# A helical minibinder against a Clostridium AraC family regulator

A phenylalanine near the target's C-terminal end, flanked in sequence by a methionine and a glycine, offered a broad aromatic surface at one edge of the binding site. The target was an AraC family transcriptional regulator from Clostridium, possibly a single domain of it, and the binder a 67-residue minibinder.

Target sequence: MLKACNLNKNKFYIKDIRIKKVLKLLKDREEISDTIIDDLAKSVFLSKSRLSHLFKEETNISLNSFIVITKIVKTYDYMLEGKNITDASIKAGFYSPSHFATTNKNMFGISANEIRKDIRVIEI

Starting binder: MRRRRRRRRRREKIILRLAKGFFKSRGGLSSESFGSLVYLAFYLTTDDPEEIERLAEELLKEIEKEQ

The two are predicted to dock like this:
Amino acid sequence: MLKACNLNKNKFYIKDIRIKKVLKLLKDREEISDTIIDDLAKSVFLSKSRLSHLFKEETNISLNSFIVITKIVKTYDYMLEGKNITDASIKAGFYSPSHFATTNKNMFGISANEIRKDIRVIEI
Amino acid sequence: MRRRRRRRRRREKIILRLAKGFFKSRGGLSSESFGSLVYLAFYLTTDDPEEIERLAEELLKEIEKEQ
């Protein structure tokens, strides 16, 4: 159904240096704060609206959706480092572990508990 | 050394589970949107293009197994 060829270099070759910088800044940040879009826009000298449109054009994913994905991935990374769900979610930038759990379920259709089971199985 | 490989594999499994869940919850994305999402999500954990492609192929196998 989905073709692996759409995962090739043409769709993932980000041409715009400003979007490359945005991706690196998101990857490198420890916490994704409520001001993240402002911070990103300032770093590449764009308005928030211009950044959002450029990000979508370059990546086919809305900036807001990718920010949510980033926070969730970072939360799981902190849990892999040994933090409990409360500390990990707040560290990543969620208001609360409940906010993380609801957002994770809404975005991915799978609960954090189901994913945590896989973490524990591999950990041994 | 072995701890780093185990942690990398655990991170990869988490990303695969998240990507699979996203695909199912959206009722199947266009191939372009799905491809972009997979690449960007894996980019957060690795920037090696060969690893991203391998993980994307693994994800497709898992999705097809459930069909």

The binder's first helix lay along the target's Tyr76, Leu80 and Phe108, its second covered Leu23, Ile61 and Phe66, and its third reached Leu7. All structures were computed, and every outcome came from comparing modelled interfaces rather than from measurement. Each trial modified the best design so far, called the parent.

## The first and second helices

The first trial, L44E in the second helix, left the ranking about the same. The binder's leucine had rested against the target's Lys27, Phe66, Thr70 and Val73, whereas glutamate found no lasting partner. The binder shifted and formed new contacts with the target's Phe12 and Ile61, which may have offset the loss.

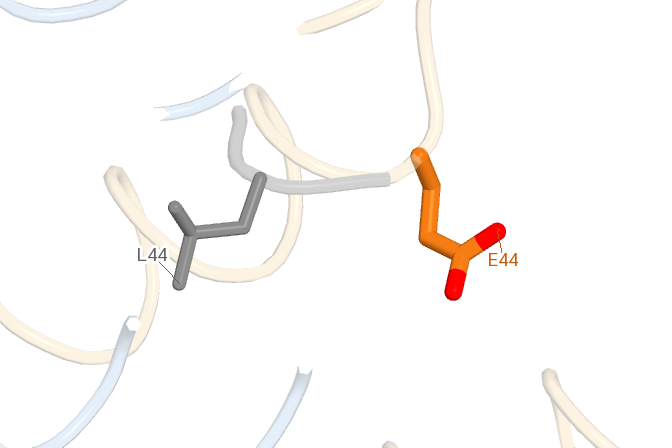
L44E, with the old binder laid onto the new pose and no target residue near enough to draw; close-ups show old side chains in gray, new ones in orange and target residues in blue. The close-ups each come from a single predicted structure, whose polar contacts are dashed; the text goes by what most predictions agree on, which may be fewer bonds.

With R10Q in the first helix, predicted binding was essentially unchanged. Arginine had touched the target's Leu80, Ile122 and Glu123. Glutamine kept Leu80 and hydrogen-bonded to the backbone of Ile119, apparently an even exchange.

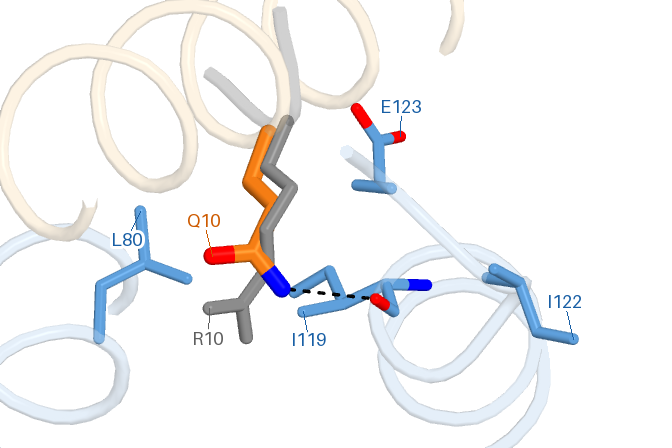
R10Q with target Leu80, Ile119, Ile122 and Glu123.

F23W and L44F together ranked level with the parent. In the first helix, Phe23 had only grazed the target's Leu2, and tryptophan made no persistent contact. Phenylalanine at binder position 44 retained the target's Phe66 and Thr70 but lost Lys27 and Val73, so extra bulk brought no extra coverage.

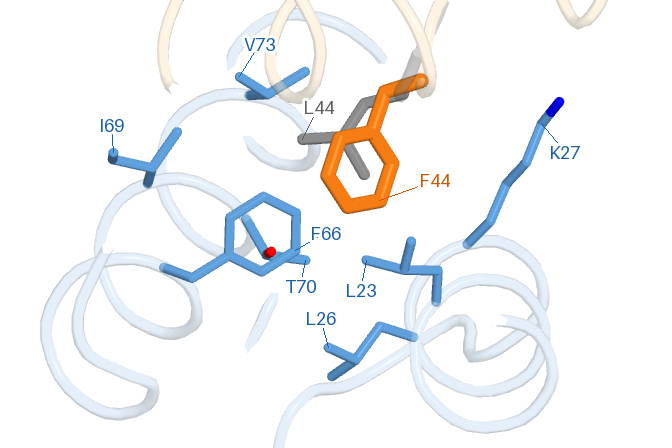
L44F with target Lys27, Phe66, Thr70, Val73 and their neighbours.

F22H, in the first helix, made binding neither more nor less likely by the model. Phenylalanine had lain against the target's Met107 and Phe108. Histidine preserved the ring contact with Phe108 and hydrogen-bonded to the Met107 backbone, suggesting that this edge tolerated a polar ring.

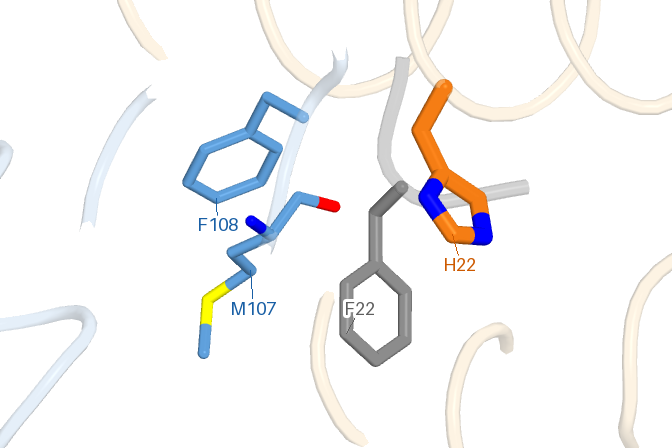
F22H with target Met107 and Phe108.

## The margins of the second helix

T46A, in the loop after the second helix, did not appreciably alter the ranking. Threonine had scarcely reached the target's Lys27. Alanine formed a hydrogen bond to it through the main chain, which needs no particular side chain.

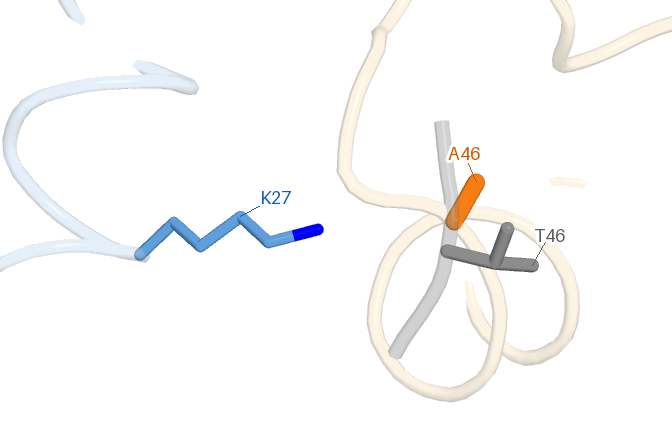
T46A with target Lys27.

Predicted binding also held steady with E32D, early in the second helix. Glutamate had brushed the target's Asn6, Lys11 and Asn60, and the shorter aspartate formed a salt bridge with Lys11. Such pairs often contribute little when exposed to water.

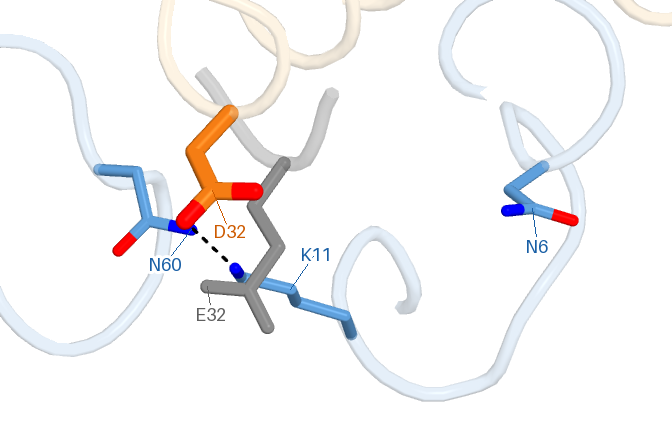
E32D with target Asn6, Lys11 and Asn60.

## The arginine-rich stretch and other positions

Combining R10Q with G21A, both in the first helix, gave a design ranked alongside the parent. Of the arginine's target partners, glutamine kept only Leu80. Alanine settled against the target's Phe108 and Ile110, where glycine had made only glancing contact, so a loss and a gain may have cancelled.

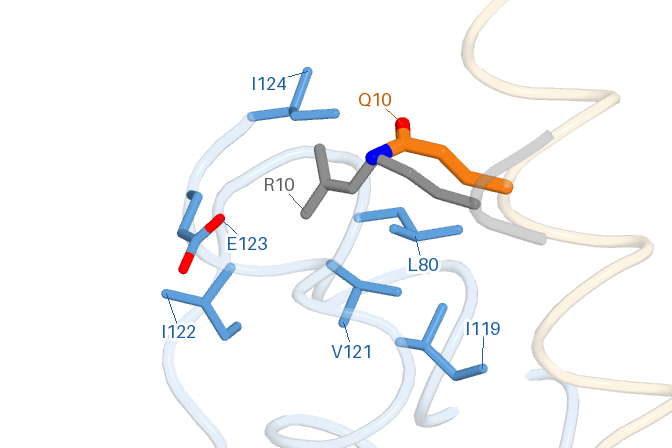
R10Q with target Leu80, Ile119, Ile122, Glu123 and their neighbours.

The first-helix pair R7Q and R11K was expected to bind about as well as the parent. Glutamine exchanged a salt bridge with the target's Glu81 for a hydrogen bond to the Leu80 backbone. Lysine, still positive, maintained the arginine's salt bridge with the target's Asp77.

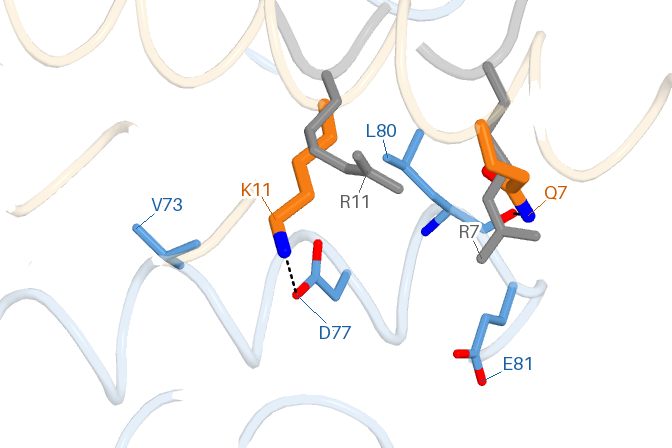
R7Q and R11K with target Val73, Asp77, Leu80 and Glu81.

R6L, near the start of the same helix, made no clear difference to predicted binding. Arginine had skimmed the target's Glu123 and Ile124, and leucine leaned on Ile122 instead, perhaps too peripherally to matter.

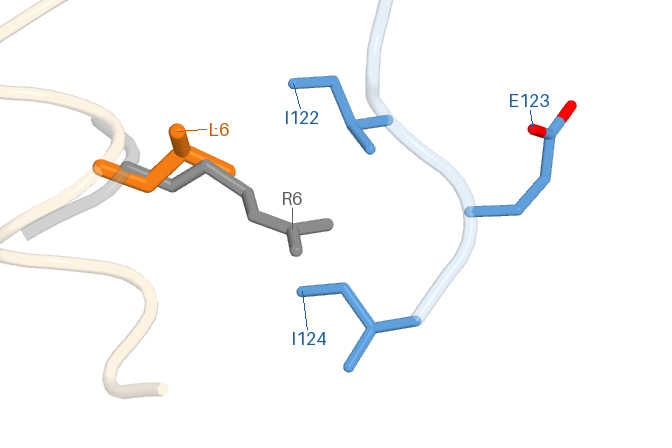
R6L with target Ile122, Glu123 and Ile124.

R11E and Y43W together ranked lower, and the starting design remained the parent. Glutamate replaced the salt bridge to the target's Asp77 with a close approach of like charges. In the second helix, tryptophan kept the tyrosine's contact with target Leu23 and gained Ile14, but lost both packing and a backbone hydrogen bond with Lys27. Repulsion was a plausible cause, although neither substitution was tested alone.

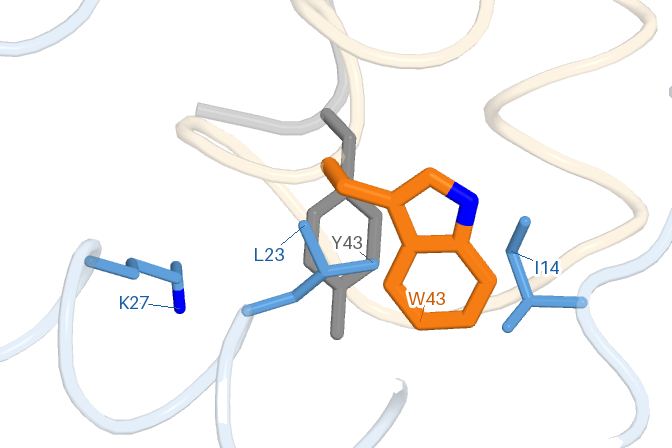
Y43W with target Ile14, Leu23 and Lys27.

## The hydrophobic faces of the helices

R17I and F22Y, both in the first helix, ranked higher and were carried forward together. Arg17 had formed a salt bridge with the target's Asp118, whereas isoleucine nestled among Ile115, Asp118, Ile119 and Ile122, a largely aliphatic patch suited to a branched hydrocarbon. Tyrosine kept the target's Phe108 but lost Met107. The pose also shifted, and the binder's Arg10 gained salt bridges with the target's Asp77 and Glu81. The gain could not be assigned to either substitution.

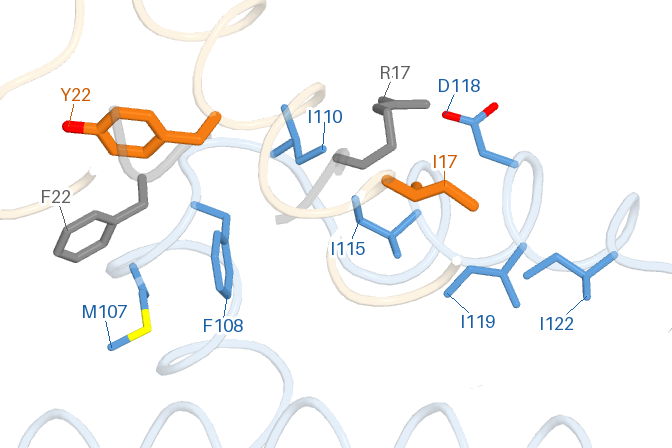
R17I and F22Y with target Met107, Phe108, Ile115, Asp118, Ile119 and Ile122.

Predicted binding was weaker with A41D and L44P in the second helix, and both were discarded. Alanine had sat against the target's Ile69, while aspartate only grazed Lys27. Proline touched the target's Lys24 and Lys27 but gave up the leucine's contacts with Phe66, Thr70 and Val73. The binder moved, losing its Arg10 salt bridges. Since L44E had been tolerated earlier, helix distortion by proline or the new charge at position 41 seemed likelier causes than removal of leucine itself.

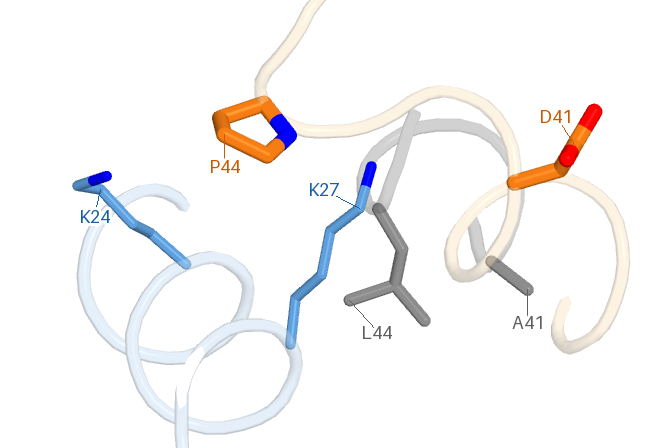
L44P and A41D, with the old binder laid onto the new pose, beside target Lys24 and Lys27.

G21A alone was more likely to bind, by the model, and became the new parent. Glycine had hardly touched the target's Phe108 and Ile110, whereas the alanine methyl rested on Phe108, and the binder's Tyr22 regained target Met107. Alanine also favours a helix more than glycine does. Its earlier neutral result had come with R10Q and a different parent, so the benefit apparently depended on context.

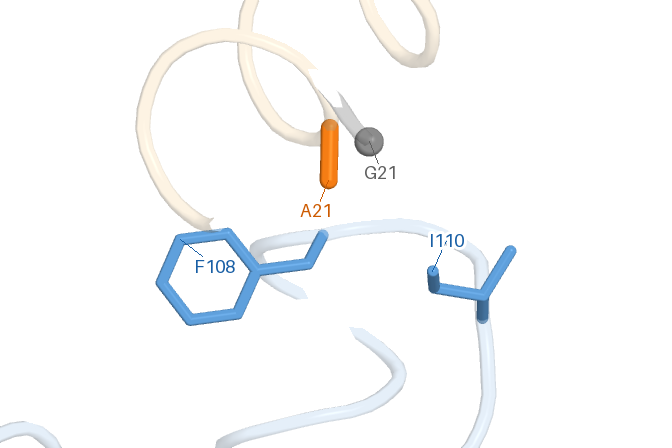
G21A with target Phe108 and Ile110.

## The third helix and polar positions of the first

L60F, in the third helix, was expected to be a stronger binder and was retained. Both leucine and phenylalanine lay against the target's Cys5, so the contacts alone did not explain the gain. The larger ring may have covered this nonpolar spot more fully.

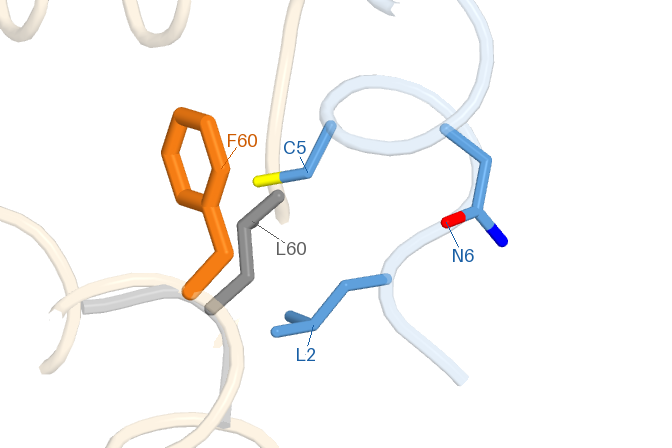
L60F with target Leu2, Cys5 and Asn6.

R11K on its own ranked about even with the parent and was not kept. Arginine had paired with the target's Asp77, touched Val73 and hydrogen-bonded to the Lys27 backbone. Lysine remained against Asp77 without the salt bridge, and both lay near the like-charged Lys74. That bridge therefore seemed dispensable in this parent.

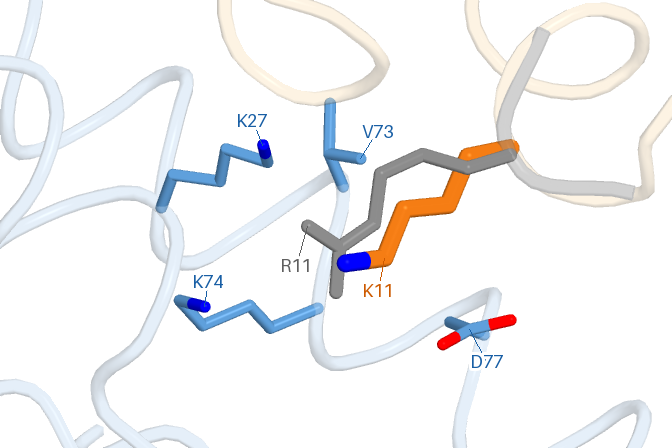
R11K with target Lys27, Val73, Lys74 and Asp77.

S25K, late in the first helix, left the likelihood of binding much the same by the model, and was not adopted. Serine had touched the target's Phe108 and hydrogen-bonded to the Met107 backbone. Lysine stretched from target Asn106 to Gly109, apparently trading that bond for broader surface contact.

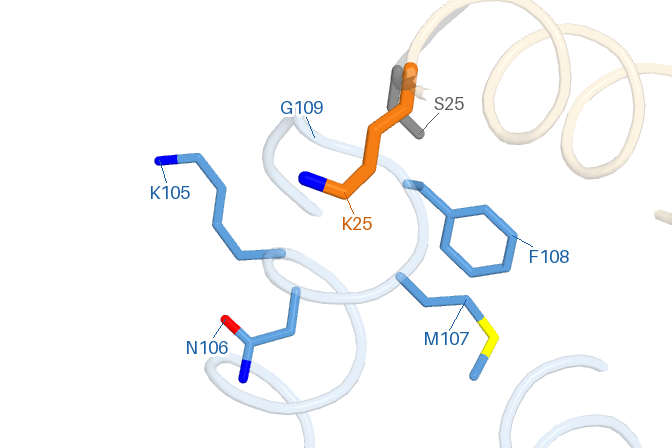
S25K with target Lys105, Asn106, Met107, Phe108 and Gly109.

F60H was expected to be a weaker binder, so the parent stood. Histidine left the target's Cys5 for Leu7, and the binder's Lys13 and Leu40 also lost contacts. Together with L60F, this suggested that the position preferred a large nonpolar side chain to a polar ring.

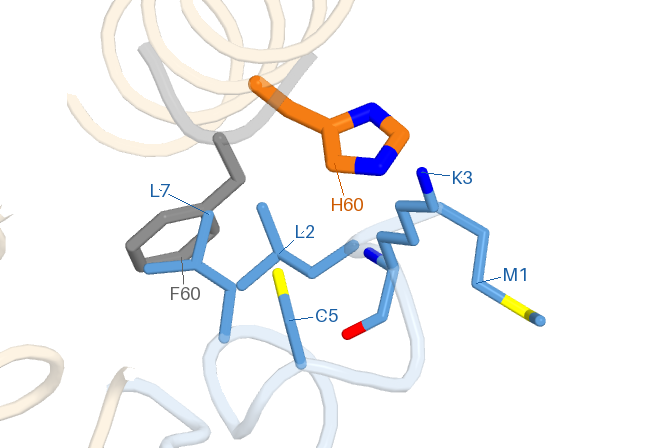
F60H with target Leu2, Cys5, Leu7 and their neighbours.

## The whole interface

The best design carried R17I, G21A, F22Y and L60F. It ranked far higher than the starting design, and its interface was predicted with confidence.

Final binder: MRRRRRRRRRREKIILILAKAYFKSRGGLSSESFGSLVYLAFYLTTDDPEEIERLAEELFKEIEKEQ

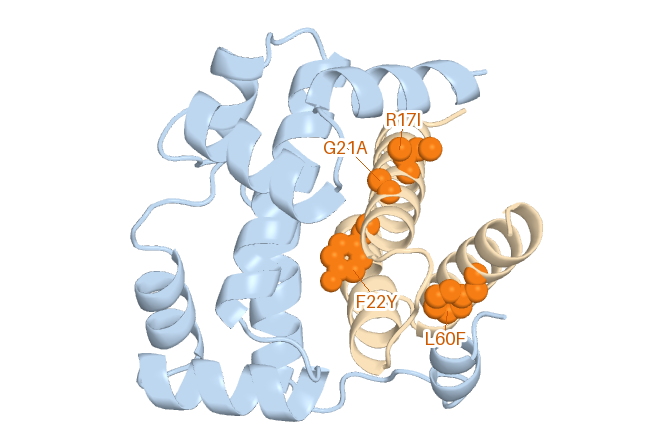
The final complex, with the target pale blue, the binder pale orange and the side chains that differ from the start as orange spheres.

The predictions favoured a continuous nonpolar face on the binder's first helix. Its Ile14 and Leu18 met the target's Tyr76, its Ile17 lay against Ile119 and Ile122, and alanine at 21 with an aromatic ring at 22 enclosed Phe108. In the second helix, Leu40 and Tyr43 covered the target's Phe12 and Leu23, although neither was varied alone, while position 44 was more tolerant than its contacts implied. In the third, phenylalanine at 60 was preferred against the target's Cys5.

Positive side chains at binder positions 10 and 11 complemented the target's Asp77 and Glu81, but changing individual polar contacts gave no clear predicted benefit. The predictions argued against histidine at 60 and, less specifically because they were tested in pairs, against glutamate at 11 with tryptophan at 43, and aspartate at 41 with proline at 44.